Interviewer: What is the target?

Designer: A nucleotidyltransferase family protein from Seleniivibrio, possibly just one domain of it. The site combines a helical face with neighbouring strands and loops, mixing hydrophobic and acidic side chains.

Interviewer: The target sequence is: MRFGLKEETIKAINSVFASYPQIEKAVIFGSRAKGNYREGSDIDICLFGNIDFVLLQNIEISLDALNLPYTIDLVVYDNIQNDELKEHVERVGVSFNITY

The starting binder, a nanobody, is: QVQLQESGGGLVQAGGSLRLSCAASGSGVTFSRMGWYRQAPGKEREFVAGIGRNGVPDYADSVKGRFTISRDNDTVYLQMNSLKPEDTAVYYCAALVRPRGRSGVAEIYWGQGTQVTVSS

Backbone model:
């Protein structure tokens, strides 16, 4: 279990990301990365890559099709304007799509 | 049924401000990413600003520093400052809508649009 998620859940999400070559890296942040999540906490993921808004919507639709009991919130790193949030992702974020 | 109710559009002088609101409602659904698009006459609809449930905003380059998106549950707001004639457009609220419980098809719903006109 990582981030309060079963490995099968993590694998399912990463299978969706793998189908989008524009995604260079996925990083989990927020409460699940810090370890102060609640059982129903959102999964906050920052995506790196050349990802426009239409592509982001398609990724979200693909994630929804997994039928997981979680809300997955996506942000694209290059679109973040708040320096504090960028710093948080850099400091607290943990790679979600580690390839072994 | 899903409803997106927009308000706050109007006519304003260049340099002025407007605040748009969009209240989303619907039984049996949740609202994921919400945001604003705009369409000027003869142009394609373009992204303006978006915000997820985690409160992280996203802005088009053309509005950075002038517009602020915020969200309170299923109501999203767009504070538009330092308005320019180039901001004249119909502004559409959009929301990614997810069926609650069992999976259905997540879809993007659009409001009817609200006119923003910035005069010189």
């Amino acid at each position: 279990m990582r981030f309060g998620l079963k490995e099968e859940t993590i694998k399912a999400i990463n299978s969706v990301f793998a189908s989008y070559p524009q995604i260079e890296k996925a990083v989990i942040f927020g409460s699940r990365a810090k370890g102060n999540y609640r059982e129903g906490s959102d999964i906050d993921i920052c995506l790196f890559g050349n990802i426009d808004f239409v592509l982001l919507q398609n990724i979200e639709i693909s994630l929804d099709a997994l039928n997981l009991p979680y809300t997955i919130d996506l942000v694209v790193y290059d679109n973040i304007q708040n320096d504090e949030l960028k710093e948080h992702v850099e400091r607290v974020g943990v790679s979600f799509n580690i390839t072994y | 049924q899903v409803q997106l109710q927009e308000s706050g559009g109007g006519l304003v002088q260049a340099g002025g401000s407007l605040r748009l609101s969009c209240a989303a409602s619907g039984s049996g659904v949740t609202f994921s990413r919400m945001g604003w698009y705009r369409q000027a006459p003869g142009k394609e609809r373009e992204f303006v600003a978006g915000i997820g449930r985690n409160g992280v905003p996203d802005y088009a380059d053309s509005v950075k520093g002038r517009f602020t998106i915020s969200r309170d549950n299923d109501t999203v707001y767009l504070q538009m400052n330092s308005l320019k004639p180039e901001d004249t457009a119909v502004y559409y609220c959009a929301a990614l809508v997810r069926p609650r419980g069992r999976s259905g098809v997540a879809e993007i719903y659009w409001g009817q649009g609200t006119q923003v006109t910035v005069s010189s």

How should we read the results?

Designer: All structures and effects on binding here come from prediction, not laboratory measurement. Numbering runs sequentially along each chain, without an antibody scheme. Each round modifies the template, the best design so far.

Interviewer: What does N54Q/R98Y/S103L do to the starting design?

Designer: It is predicted to bind far better and becomes the template. In CDR2, Asn54 only grazes the target, while the longer Gln54 hydrogen-bonds to target Asp44 and rests against Val75. In CDR3, Arg98's salt bridge to target Asp64 gives way to Tyr98 lying against Glu60 and hydrogen-bonding to it. Neither residue at binder position 103 makes lasting contact, so the other swaps probably outweigh the loss of two contacts elsewhere.

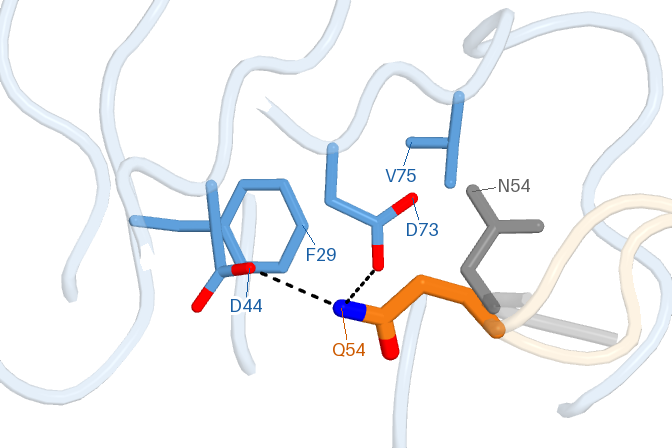
N54Q beside target Phe29, Asp44, Asp73 and Val75, with the old binder laid onto the new pose, the old side chain gray, the new one orange and target residues blue. Dashes in these pictures mark polar contacts in a single prediction; the text goes by what most predictions agree on, which may be fewer bonds.

Interviewer: What about Q54N/Y98R?

Designer: Predicted binding is far worse, and the template stays. Without Gln54 and Tyr98, which bond to target Asp44 and Glu60, the binder has no reliable placement. Leu103 remains, suggesting the earlier gain comes from one or both of the reverted positions.

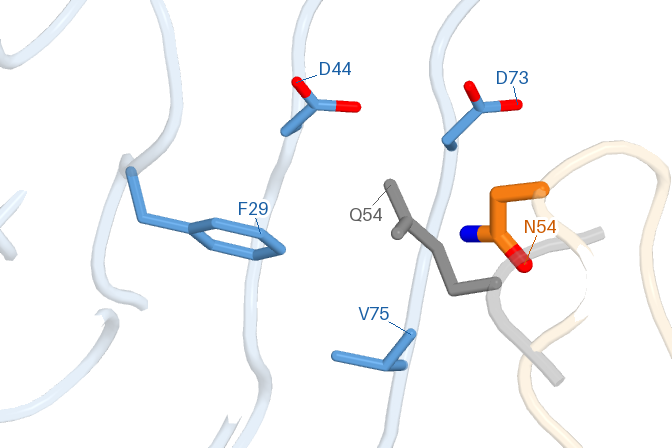
Q54N near target Phe29, Asp44, Asp73 and Val75.

Interviewer: And S32Y/I51L/I108K?

Designer: That is predicted to bind much worse, so it is dropped. Ser32 in CDR1 hydrogen-bonds to target Glu60, and tyrosine may be too bulky there. Binder Ile51 and Ile108 only brush target Phe53 and Gln57. The new pose is too uncertain to single out a cause.

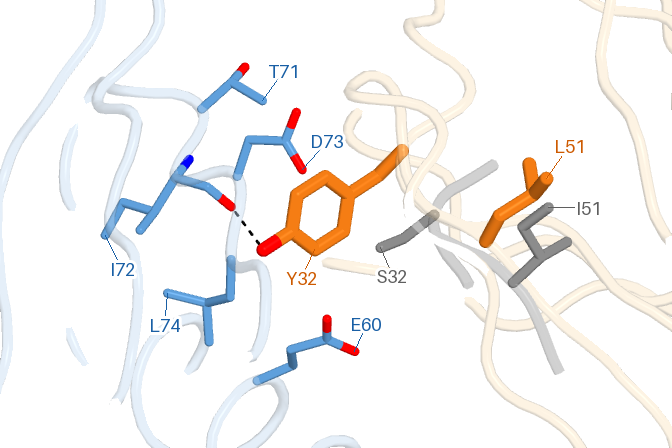
S32Y and I51L with target Glu60 and residues Thr71 to Leu74.

Interviewer: How does S32N/I51L/A106E fare?

Designer: It too is predicted to bind far worse and is set aside. Ala106 in CDR3 sits against target Asp64 and bonds to it through the backbone, so glutamate could bring like charges together. That is only an inference, given an unreliable pose and two accompanying swaps.

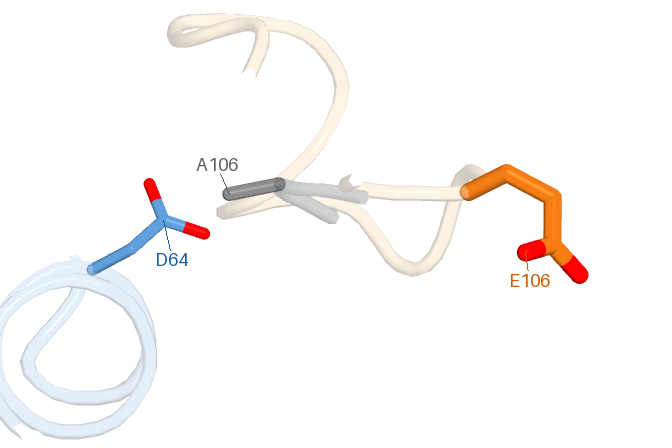
A106E by target Asp64, with the variant laid onto the earlier design's pose.

Interviewer: What happens with G50M/V56D/I108A?

Designer: Predicted binding falls sharply, leaving the template unchanged. Val56 in CDR2 nestles against target Val75, Asn79 and Ile80, a largely hydrophobic patch likely to disfavor aspartate. Methionine might also crowd target Phe53, which binder Gly50 just reaches. No dependable pose emerges to check either idea.

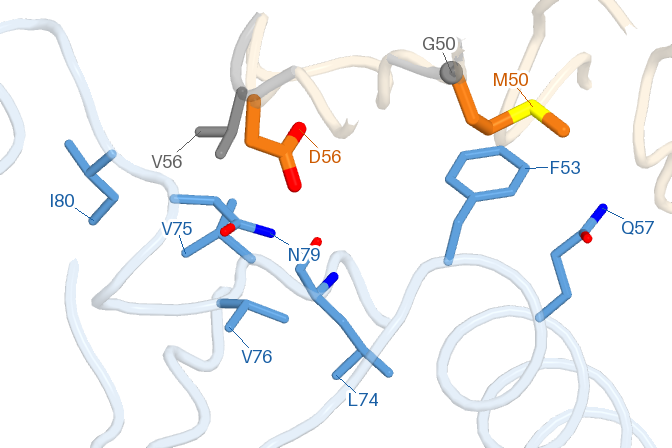
V56D and G50M near target Phe53, Val75, Asn79 and Ile80, with the variant laid onto the earlier design's pose.

Interviewer: And R33L/I108P?

Designer: This is predicted to bind better and becomes the template. Arg33 in CDR1 contacts target Phe53 and Leu56, forms a salt bridge with Glu60 and bonds to the Leu74 backbone. Leu33 gives up those polar links but fits against Phe53, Leu56, Gln57 and Glu60. A snug nonpolar fit may suit this helix better than a partly buried charge. Pro108 makes no lasting contact, though it could contribute by shaping CDR3.

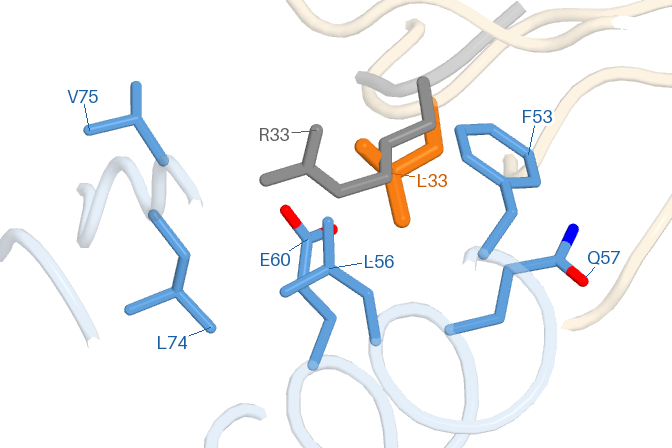
R33L among target Phe53, Leu56, Gln57, Glu60 and Leu74.

Interviewer: What comes of S32H/I51V/D58E?

Designer: It is predicted to bind far worse and is not kept. The swaps alter Ser32, which bonds to target Glu60, the peripheral Ile51, and Asp58 in CDR2, which lies against target Phe53 and bonds to its backbone. Larger side chains might upset those bonds, but the placement is too doubtful to tell.

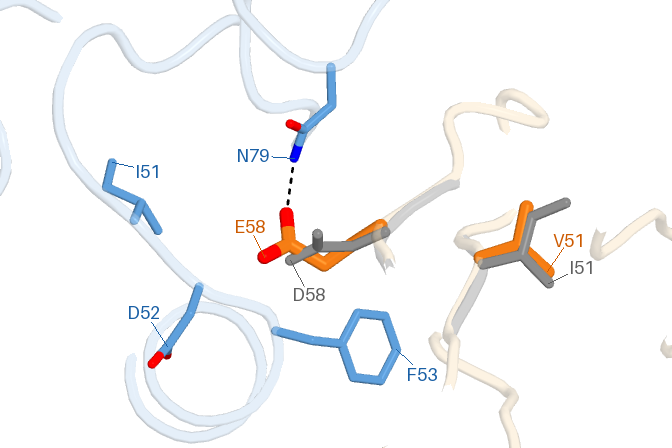
D58E and I51V near target Ile51, Asp52, Phe53 and Asn79.

Interviewer: How about L33I/L103E?

Designer: The prediction is much worse binding, so the template stands. Ile33 keeps target Phe53, Leu56 and Gln57 but loses Glu60, and framework Tyr37 loses its hydrogen bond to Gln57. Branching nearer the backbone may fit this helix less well. Glu103 loses leucine's faint contact with target Asn67 and adds negative charge facing an acidic site, so it may share responsibility.

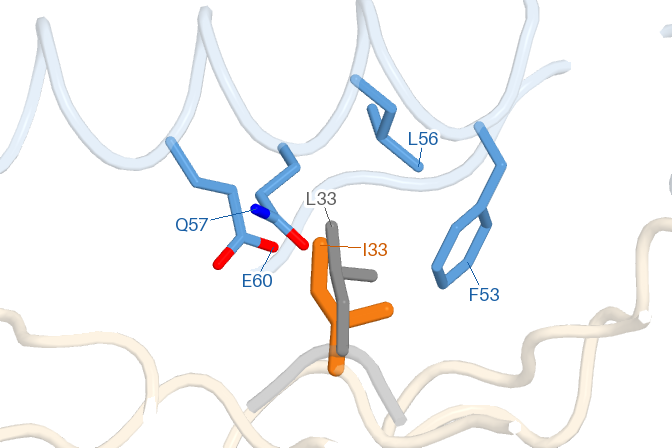
L33I against target Phe53, Leu56, Gln57 and Glu60.

Interviewer: And Q54P/L103I/G104K?

Designer: That variant is predicted to bind far worse and is discarded. Pro54 touches target Asp73 and Val75 but cannot supply glutamine's bond to Asp44. Neither new CDR3 residue holds a contact. Binder Asp58 picks up target Asn79, but Pro57 loses Gln81 and Leu96 loses Glu60, suggesting a shifted fit.

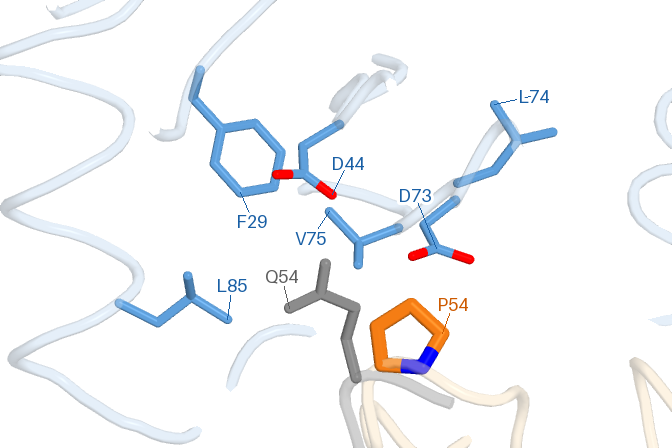
Q54P near target Phe29, Asp44, Asp73 and Val75.

Interviewer: What does S32N/L33I give?

Designer: A large drop in predicted binding, and no new template. Asn32 preserves serine's hydrogen bond to target Glu60, while Ile33 again loses contact with that residue. The repetition points toward leucine's shape mattering, although L33I never appears alone.

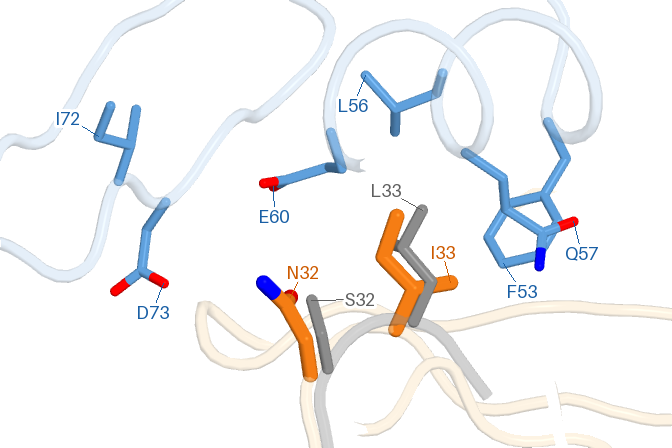
L33I and S32N with target Phe53, Leu56, Gln57, Glu60 and Asp73.

Interviewer: What about L33K/I51E/L96F?

Designer: It is predicted to bind much worse, so we keep the template. Lysine puts a charge where binder Leu33 meets target Phe53 and Leu56, and phenylalanine adds bulk where Leu96 in CDR3 meets Glu60 and Ile61. Glu51 could disturb the nanobody's own fold. With no trustworthy pose, these remain possibilities.

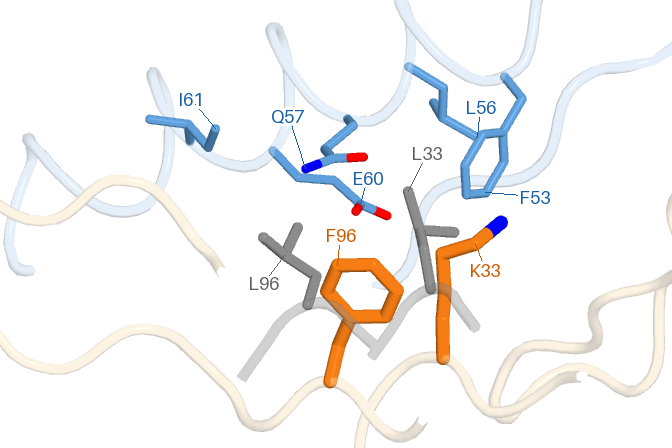
L33K and L96F beside target Phe53, Leu56, Gln57, Glu60 and Ile61.

Interviewer: And Q54M/D58E?

Designer: This pair is predicted to bind far worse and is left behind. Met54 touches target Phe29, Asp73 and Val75 but lacks the bond to Asp44. Glu58 keeps aspartate's contacts with target Phe53, adding contact with Asp52 and a hydrogen bond to Asn79. More contacts evidently do not ensure improvement. The lost Asp44 bond may be costly, as may placing glutamate beside Asp52.

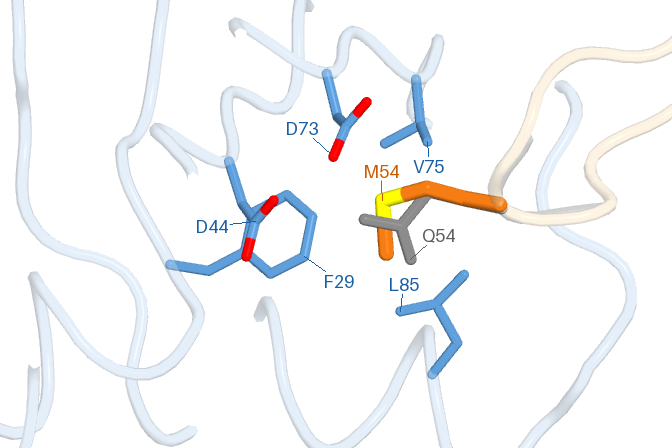
Q54M near target Phe29, Asp44, Asp73, Val75 and Leu85.

Interviewer: How does L103S/A106L turn out?

Designer: It is predicted to bind better and takes over as the template. Leu106 loses alanine's backbone bond to target Asp64 but stays against that residue and reaches Ile61, plausibly covering more hydrophobic helix surface. Restoring Ser103 gives up only a glancing contact with Asn67. Elsewhere, binder Gln54 gains target Phe29, Leu96 gains Gln57, and Arg100 bonds to the Asp64 backbone. Leu106 is the likelier contributor, but is not isolated.

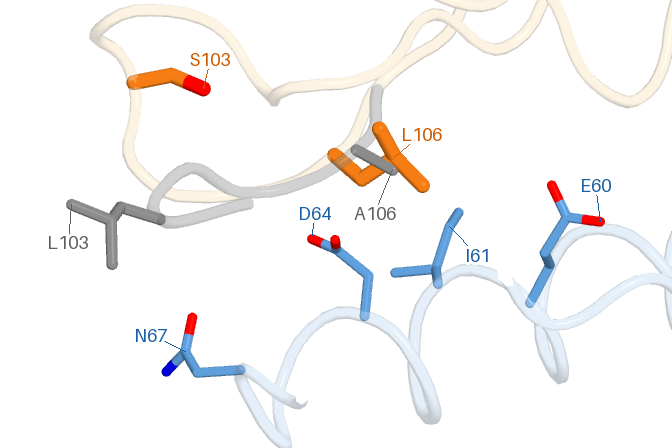
A106L and L103S with target Glu60, Ile61, Asp64 and Asn67.

Interviewer: What happens with R53L/Q54M/V56F?

Designer: Predicted binding is far worse, and the template holds. These CDR2 swaps remove Arg53's salt bridges to target Asp42 and Asp73 and Gln54's bond to Asp44, while putting a large ring in Val56's place. Hydrophobic residues probably suit that acidic cluster poorly, though the resulting pose is unreliable.

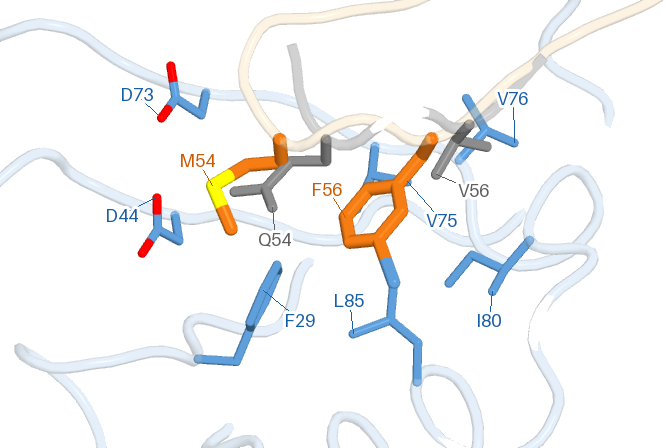
V56F and Q54M near target Phe29, Asp44, Asp73, Val75 and Ile80.

Interviewer: And L33E/I51L/R53T?

Designer: It is predicted to bind much worse and goes no further. Glutamate replaces binder Leu33 beside target Glu60, inviting repulsion, and threonine cannot reproduce Arg53's salt bridges. The binder has no convincing placement, so those effects cannot be separated from I51L.

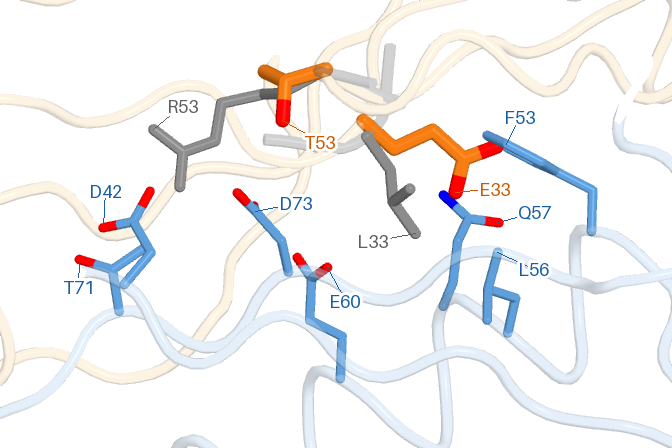
L33E and R53T near target Asp42, Phe53, Glu60 and Asp73, with the variant laid onto the earlier design's pose.

Interviewer: What about S32K/R53N?

Designer: This is predicted to bind far worse, so it is not adopted. Lys32 replaces serine's hydrogen bond with salt bridges to target Glu60 and Asp73 and a bond to the Ile72 backbone. But Asn53 keeps only a hydrogen bond to Asp73, losing Asp42. Binder Tyr98 and Leu106 gain contacts, while Leu33 and Leu96 lose target Glu60, and Gln54 loses Phe29. Moving the positive charge apparently does not preserve the fit.

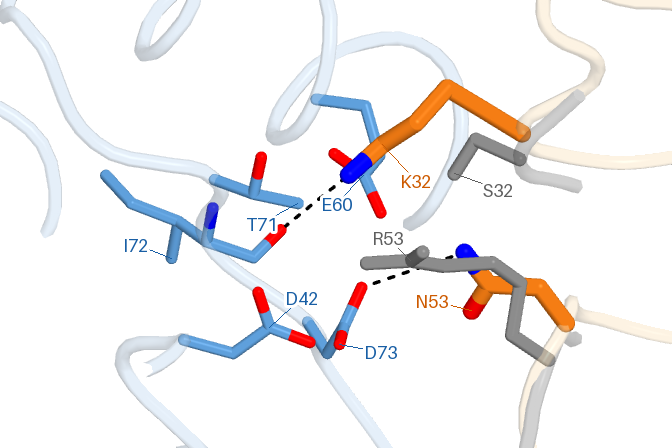
S32K and R53N with target Asp42, Glu60, Ile72 and Asp73.

Interviewer: And Q54L/V56I?

Designer: That is predicted to bind far worse, and the template is retained. Ile56 keeps valine's contacts and adds target Leu85, but Leu54, lying against Asp73 and Val75, loses Phe29 and the Asp44 bond. Binder Arg100 gains contact with target Asp64, while Pro57 loses Gln81. As with proline and methionine, position 54 appears to miss glutamine's polar tip.

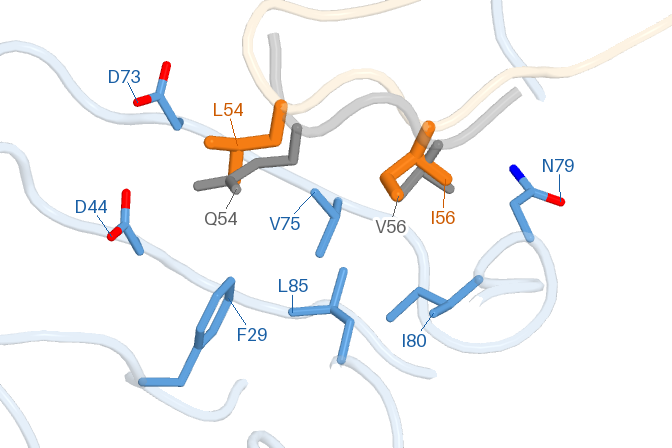
V56I and Q54L near target Phe29, Asp44, Val75, Ile80 and Leu85.

Interviewer: Which design is best overall?

Designer: The template from the L103S/A106L round, carrying R33L/N54Q/R98Y/A106L/I108P relative to the start. It is predicted to bind far better than the starting nanobody, with a confidently modelled interface.

Its sequence is: QVQLQESGGGLVQAGGSLRLSCAASGSGVTFSLMGWYRQAPGKEREFVAGIGRQGVPDYADSVKGRFTISRDNDTVYLQMNSLKPEDTAVYYCAALVYPRGRSGVLEPYWGQGTQVTVSS

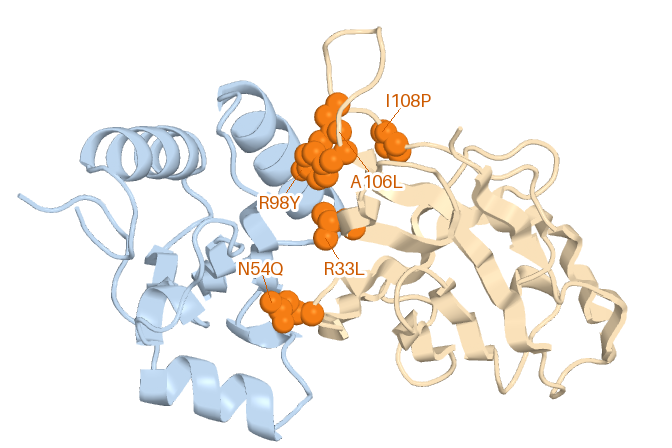
The final complex, with the target pale blue, the binder pale orange and side chains that differ from the start as orange spheres.

Interviewer: What does this target want from a binder?

Designer: Along the target helix from Phe53 to Asp64, the predictions favor leucines at binder positions 33, 96 and 106, with framework Phe47 against Phe53. Hydrogen bonds surround that surface: binder Ser32 and Tyr98 to Glu60, Tyr37 to Gln57, and Asp58 to the Phe53 backbone. Binder Arg100 pairs with target Asp64 and bonds to Asn67.

At the strands and loops, they favor binder Arg53 bridging target Asp42 and Asp73, Gln54 reaching Asp44 while touching Phe29 and Val75, and a compact Val56 against Val75 and Ile80.

They disfavor charge or isoleucine at binder position 33, shorter or nonpolar residues at 54, losing Arg53, enlarging Ser32 or Asp58, replacing Ile51, and acids at 56 or 106. Since swaps always come in groups, each preference is an inference, best supported at positions 33 and 54.